The target is Glutathione S-transferase, N-terminal domain-containing protein 1, from Pseudomonas.

Target sequence, which may be one domain of the protein: MAHLIRISDVPRARWIALRDQLAADGWTLIRGGGLDHSWATLHRGEPVIEMQWDNWTEGEITYAQEQAGLIEAQLPEDIRALPKAP

Starting nanobody, numbered sequentially along the chain: QVQLQESGGGLEQAGDSLRLSCAASGLTFSTLASGWFRQAPGKEREFVAYIFGLSGRTYYTNSVKGRFTISRDNAKNTVYLQMNSLKPEDTAVYYCARYVAIGTGGTNGAKVYWGQGTQVTVSS

This is the structural model for those sequences.
């Protein structure tokens, strides 16, 4: 089974800023959403970050555990410091 | 090379159920997300549902929440849309989309493949 890392409870403004920062840093962004939710995928070669935000659950960031070292090295420190869950 | 084949469309009555399938062939790249879109006559194509490649998390446009379910079978490289409690306003051509990562190393990109569409018609 693939193991995932989740960072939850990311406030909306920070979720948007992270998405845009990763895109500016060279990650390829695909995004979408509706009135009450937003989503994005970012990838840089094989590593993939999935991002979701909605009105009820706040922001979430998901990536594969086997790529966590590479991905987390490219995340801002305040994001890396947030609690991680399986 | 890469082909998406939709199937399962048809003529239904309001309240009926229908399952659409989208099988991919020739696809060797990692799927970032898959989606279903629809286009009714005289309207722009609209988002219906997404399913994400890693988490399997799903999102739906408001008008189909609770009635439609997107799912996938990775072994068959196929994405489904289960459409329950059909309404006349669901009448449209339904298109599947597959978002894939392209590139390696520090260079990367993304590509969206589209199916040719399958007609769903719901009469009252």
């Amino acid at each position: 089974m693939a193991h995932l890392i989740r960072i939850s409870d990311v406030p909306r403004a920070r979720w948007i800023a992270l998405r845009d920062q990763l895109a500016a840093d060279g990650w390829t962004l695909i995004r979408g959403g509706g009135l009450d939710h937003s989503w994005a995928t970012l990838h840089r070669g094989e590593p993939v970050i999935e991002m979701q935000w909605d009105n009820w659950t706040e922001g979430e960031i998901t990536y594969a555990q086997e790529q966590a070292g590479l991905i987390e090295a490219q995340l801002p420190e305040d994001i890396r410091a947030l609690p991680k869950a399986p | 090379q890469v082909q998406l084949q939709e199937s399962g469309g048809g003529l239904e009555q309001a309240g009926d159920s229908l399952r659409l399938s989208c099988a991919a062939s020739g696809l060797t790249f990692s799927t970032l997300a898959s989606g279903w879109f629809r286009q009714a006559p005289g309207k722009e194509r609209e988002f219906v549902a997404y399913i994400f490649g890693l988490s399997g998390r799903t999102y739906y446009t408001n008008s189909v929440k609770g009635r439609f379910t997107i799912s996938r079978d990775n072994a068959k490289n196929t994405v489904y849309l289960q459409m329950n409690s059909l309404k006349p306003e669901d009448t449209a051509v339904y298109y599947c989309a597959r978002y894939v990562a392209i590139g390696t190393g520090g260079t990367n990109g993304a590509k969206v493949y589209w199916g040719q569409g399958t007609q769903v018609t719901v009469s009252s």

Every structure and binding outcome here comes from computation, and none has been measured.

Suppose G53->I in CDR2, with Y99->H and G105->S in CDR3, were introduced into the starting binder. What would happen to its binding?

Result: It would probably weaken a great deal, so the start remains the working design. Binder position 53 only grazes target E50 either way, 99 still rests on target I30, and 105 makes no lasting contact. The contacts do not explain the loss, and no single edit can be blamed.

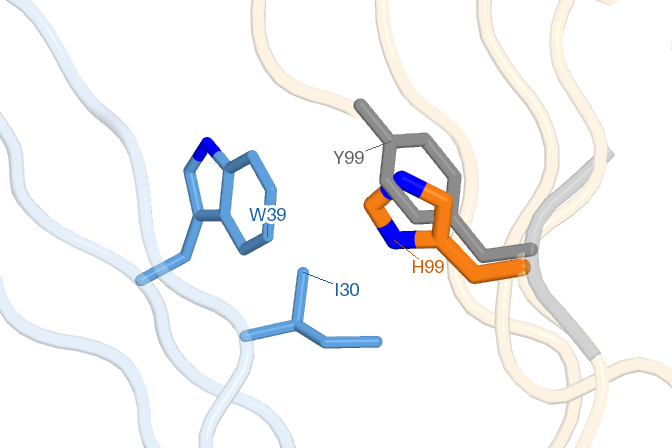
Y99->H near target I30 and W39, with the old side chain gray, the new one orange and target residues blue. Only one of the repeated predictions is pictured each time, with dashes for its possible hydrogen bonds; only those that persist from model to model count as bonds in the text.

Does L54->F in CDR2 reduce how well the binder holds onto the target?

Result: Yes, the predicted hold is reduced, and the edit is dropped. The leucine lies against target L4, E50 and Y63, with a backbone hydrogen bond to E50. Phenylalanine keeps all this and reaches target A64. Elsewhere, binder A33 meets target W39 and binder Y59 meets target D54, but salt bridges from binder R57 to target D54 and binder K65 to target D36 disappear. The bulkier ring may fit only by disturbing the surrounding interface.

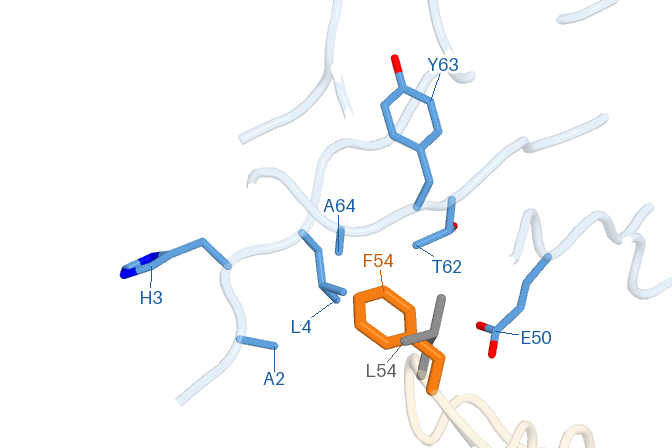
L54->F among target L4, E50, Y63 and A64.

If the working design acquires L54->P, which direction does binding move?

Result: Sharply downward, most likely, and leucine stays. This candidate has no reliable modelled pose, so its contacts cannot be read. Proline lacks a backbone NH and restricts the loop's shape, which could upset the backbone hydrogen bond that binder L54 makes to target E50.

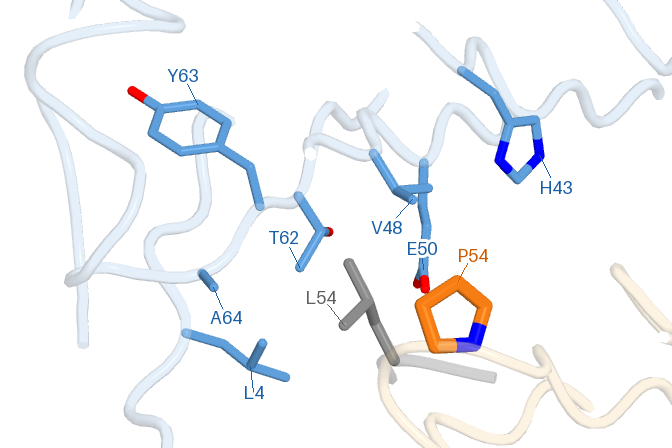
L54->P with target L4, V48, E50 and Y63.

Does Y99->L in CDR3 make this a weaker binder?

Result: No, predicted binding is about unchanged, and the working design keeps tyrosine. Both side chains lie against I30, on a target strand. A sizeable nonpolar group seems to be enough for this hydrophobic contact, with no need for an aromatic ring.

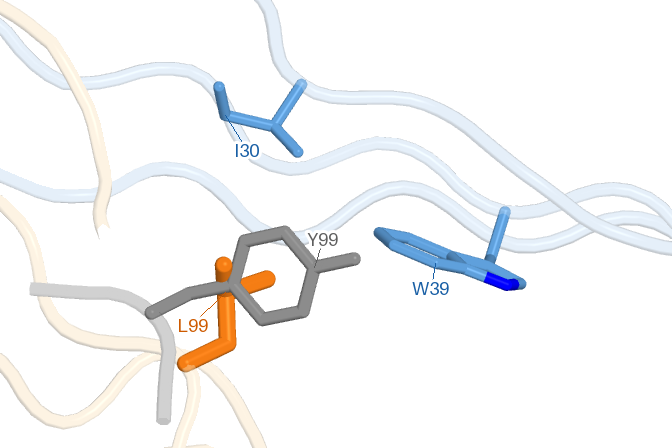
Y99->L beside target I30 and W39.

How does S55->R in CDR2 alter the way the binder recognises the target?

Result: Predicted recognition worsens greatly, and the edit is discarded. The serine hydrogen-bonds to target E50 through both backbone and side chain, whereas the arginine candidate cannot be placed with confidence. A positive charge might seem a good partner for glutamate, but this close fit probably has no room for a long side chain.

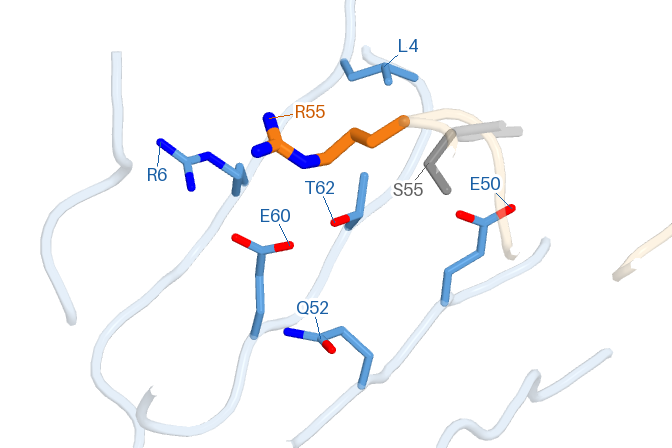
S55->R with target R6, E50 and Q52.

How does the Y99->F candidate bind compared with the working design?

Result: It is expected to bind about as well, and is not adopted. Phenylalanine keeps the CDR3 contact with target I30 and also touches target W39, without evident benefit. The tyrosine hydroxyl appears to contribute little.

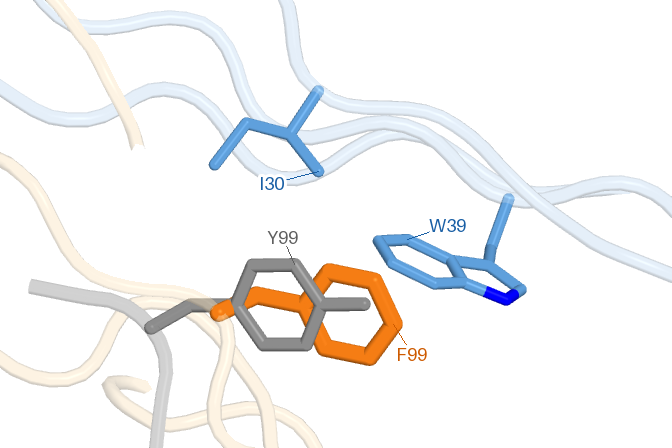
Y99->F beside target I30 and W39.

Suppose A33->L were introduced into CDR1. What would happen to binding?

Result: It would likely improve, and this candidate becomes the working design. Alanine makes no consistent contact, while leucine reaches W39, a target strand residue already touched by binder Y50 and F52. Covering more of the tryptophan's broad ring with a hydrophobic side chain plausibly outweighs the lost contact between binder N108 and target R44.

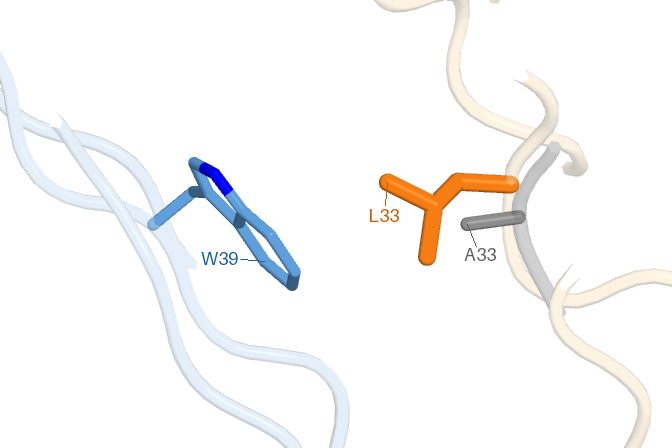
A33->L next to target W39.

Does S55->Y in CDR2 loosen the binder's hold on the target?

Result: Yes, the modelled hold is far looser, so serine stays. No dependable pose emerges. Tyrosine has a hydroxyl too, but carries it much farther from the backbone. Taken with the arginine result, this suggests that hydrogen bonding to target E50 from here needs a small residue.

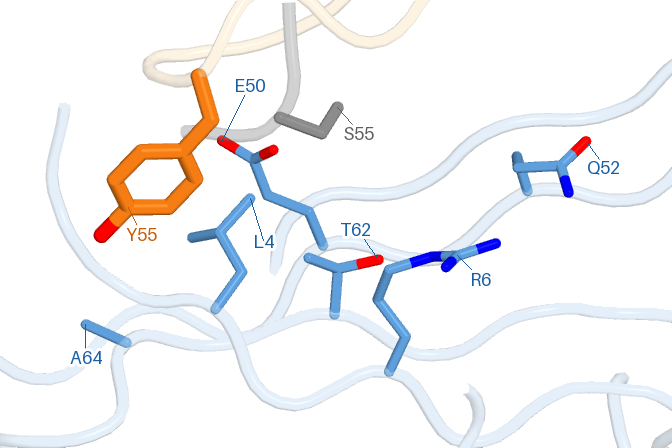
S55->Y with target L4, R6, E50 and Q52.

If the working design acquires L32->A in CDR1, R57->K in CDR2 and V112->T in CDR3, which way does binding move?

Result: Upward, most likely, and all three edits are carried forward. Binder position 32 trades contact with target V48 for target T41. Lysine at 57 keeps arginine's contact with target Q52 and salt bridge to target E60, but loses the bridge to target D54. Position 112 stays clear of the target.

Meanwhile, binder L54 leans from target V48 toward target L4, and hydrogen bonds from binder N108 to the backbone of target G45, and from the backbone of binder G109 to target H43, are lost. The smaller alanine may let the loops settle differently, but the gain cannot be assigned to any one edit.

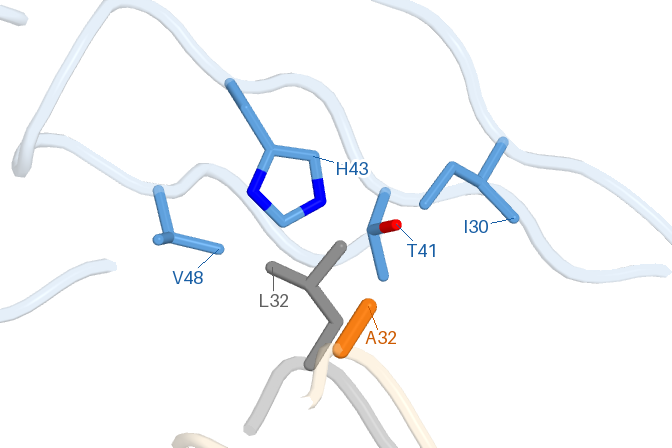
L32->A with target T41, H43 and V48.

Do Y50->N, F52->T and K57->Y, together in CDR2, make this a weaker binder?

Result: Yes, a much weaker one in the prediction, and none is kept. Binder Y50 lies on target H37 and W39, but asparagine retains only W39. Binder F52 spreads over target W39, T41, E50 and Q52, whereas threonine offers just a hydrogen bond to E50. Tyrosine at 57 still touches target Q52 and replaces the salt bridge to target E60 with a hydrogen bond to target D54.

The pose shifts: the backbone of binder G53 bonds to target E50, binder L54 touches target V48, and binder A32 leaves target T41. The new polar contacts probably cannot replace aromatic coverage of the strands, though the edits' separate effects are unknown.

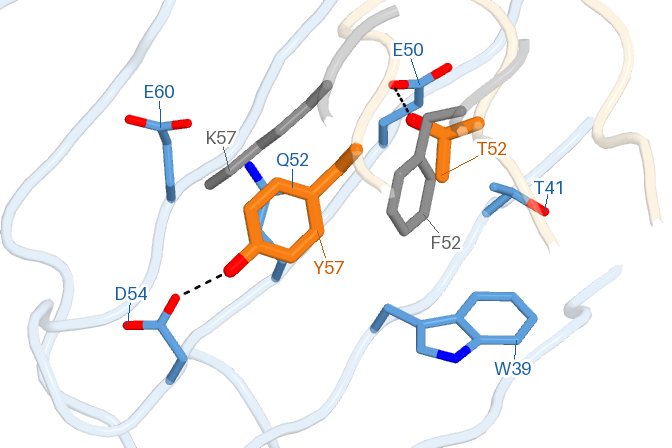
F52->T and K57->Y with target W39, T41, E50, Q52, D54 and E60.

How does T107->I in CDR3 alter recognition of the target?

Result: Predicted recognition is essentially unchanged, and threonine stays. Neither residue makes lasting contact with the target, so the extra hydrophobic surface presumably has nothing to cover.

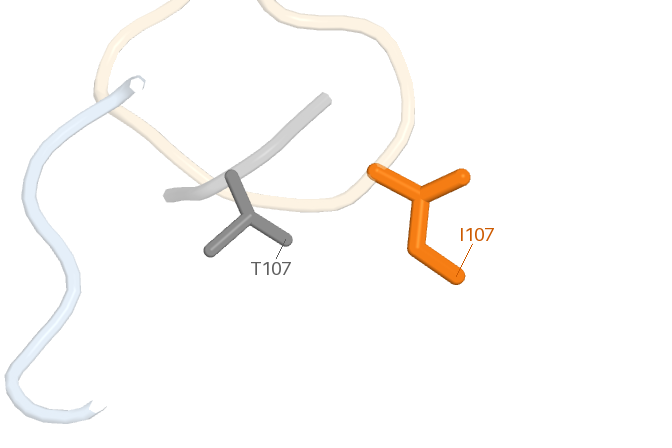
T107->I, with the old binder laid onto the new pose and no target residue near enough to draw.

How does the T107->S candidate bind compared with the working design?

Result: It is predicted to bind much the same, and is not taken up. Serine also has no regular partner on the target. This CDR3 position seems indifferent to modest changes in size or polarity.

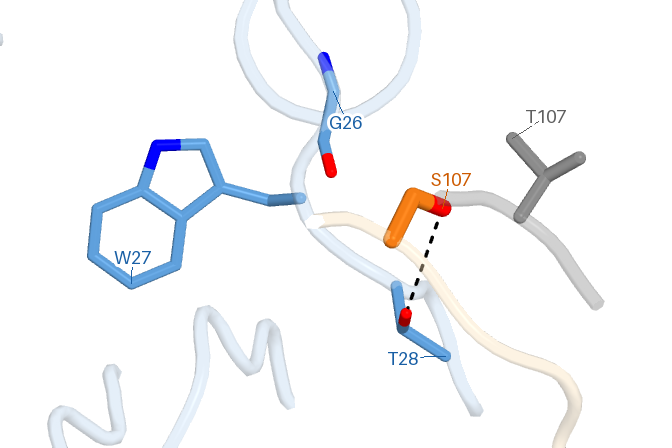
T107->S, with the old binder laid onto the new pose, near target G26, W27 and T28.

Suppose T104->S were introduced into CDR3. What would happen to binding?

Result: Probably little change at all, so the working design stands. Threonine only brushes target T28, and serine, a methyl group smaller, loses that touch. So marginal a contact appears to be worth little.

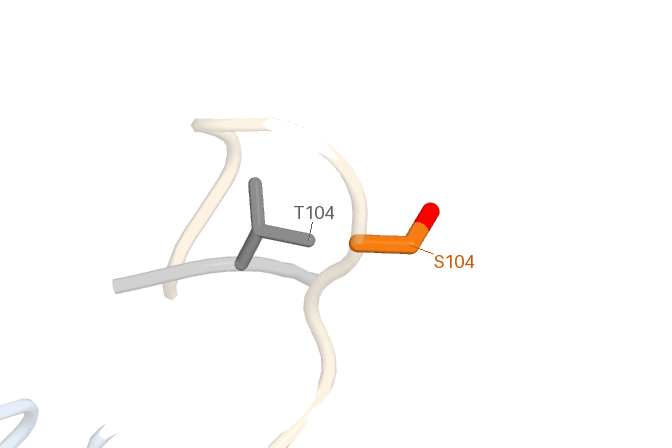
T104->S, with the old binder laid onto the new pose and no target residue near enough to draw.

Does Y99->N in CDR3 reduce the binder's hold?

Result: Yes, the computed hold is reduced, and the edit is set aside. In the current working design, tyrosine lies on both target I30 and W39, while asparagine reaches only I30. Leucine also touched only I30 and was tolerated in the starting binder, so the likelier problem is a small polar amide facing a hydrophobic patch.

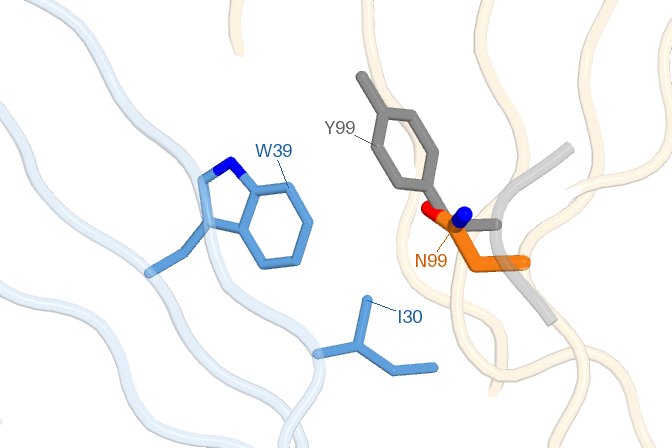
Y99->N beside target I30 and W39.

If the working design acquires K57->S in CDR2, which direction does binding move?

Result: Upward, most likely, making this the new working design. Serine gives up lysine's contact with target Q52 and its salt bridge to target E60, and only skims target R6. Binder Y50, however, gains a hydrogen bond to target Q52. Removing the long side chain may free that glutamine for the tyrosine, and surface salt bridges often add little because water competes for the charges.

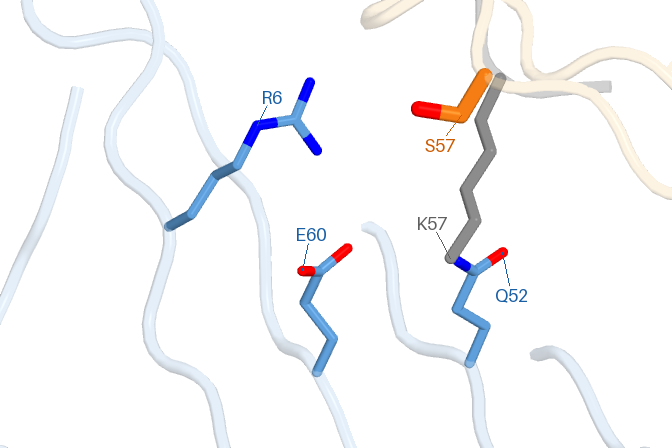
K57->S with target R6, Q52 and E60.

Does L54->Q in CDR2 make this a weaker binder?

Result: No, modelled binding is about level, and leucine is retained. Glutamine loses contact with target L4 and Y63, but stays against target E50, preserves the backbone hydrogen bond to it, and adds a bond to the backbone of target V48. Binder S55 now touches target L4, while binder Y50 loses its bond to target Q52. The gains and losses seem to cancel, suggesting that a flexible, medium-sized side chain suits this site even if polar.

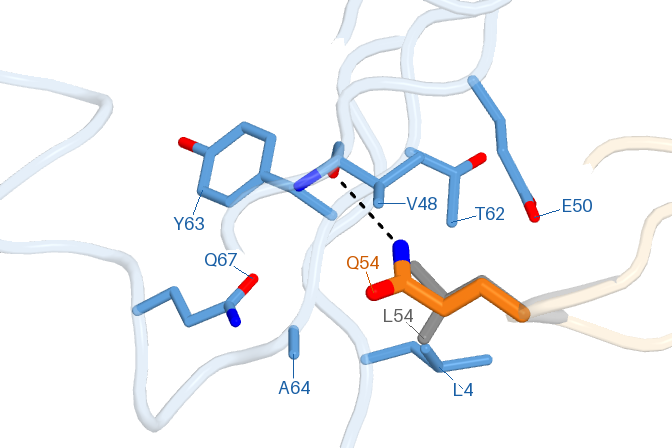
L54->Q among target L4, V48, E50 and Y63.

How does Y99->T in CDR3 alter recognition of the target?

Result: Predicted recognition worsens severely, and tyrosine stays. Threonine touches target I30 but not W39. The backbone of binder G105 gains a hydrogen bond to target T28, while framework residue F47 of the binder comes off target H37. Like asparagine, threonine is probably too small and polar to cover this patch.

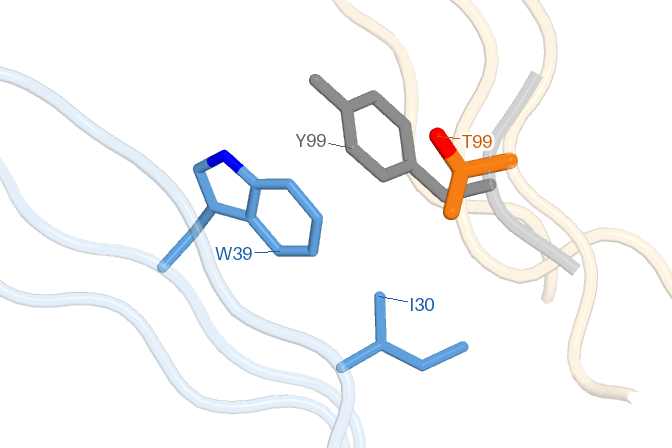
Y99->T beside target I30 and W39.

The best design overall carries L32->A, A33->L, R57->S (by way of lysine) and V112->T. It is predicted to bind far better than the start, with a confidently modelled interface.

Final sequence: QVQLQESGGGLEQAGDSLRLSCAASGLTFSTALSGWFRQAPGKEREFVAYIFGLSGSTYYTNSVKGRFTISRDNAKNTVYLQMNSLKPEDTAVYYCARYVAIGTGGTNGAKTYWGQGTQVTVSS

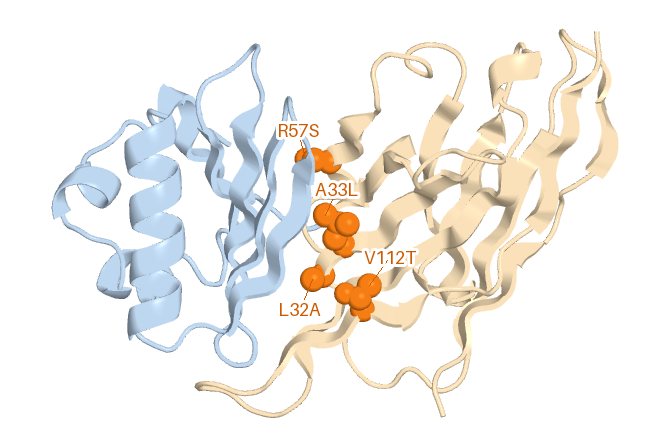
The whole final complex, with the target pale blue, the binder pale orange and side chains that differ from the start as orange spheres.

For this target, the predictions favor hydrophobic and aromatic coverage of its strands. Target W39 is central, contacted by binder L33, Y50, F52 and Y99. Target I30 is best met by a large, mostly nonpolar residue at binder position 99: tyrosine, phenylalanine or leucine. Around these, binder F47 and Y59 rest on target H37, A32 on target T41, A101 on target H43 and A110 on target I30.

The polar anchor appears to be target E50, hydrogen-bonded by the binder's backbone at 54 and 55 and by the side chain of S55. The predictions favor leucine or glutamine at binder position 54, serine at 55, and serine over lysine at 57, despite the lost salt bridge. They argue against proline or phenylalanine at 54, bulky residues at 55, small polar residues at 99 and, less certainly, removing the aromatic rings at 50 and 52. The edits tried at binder positions 104 and 107 make little predicted difference.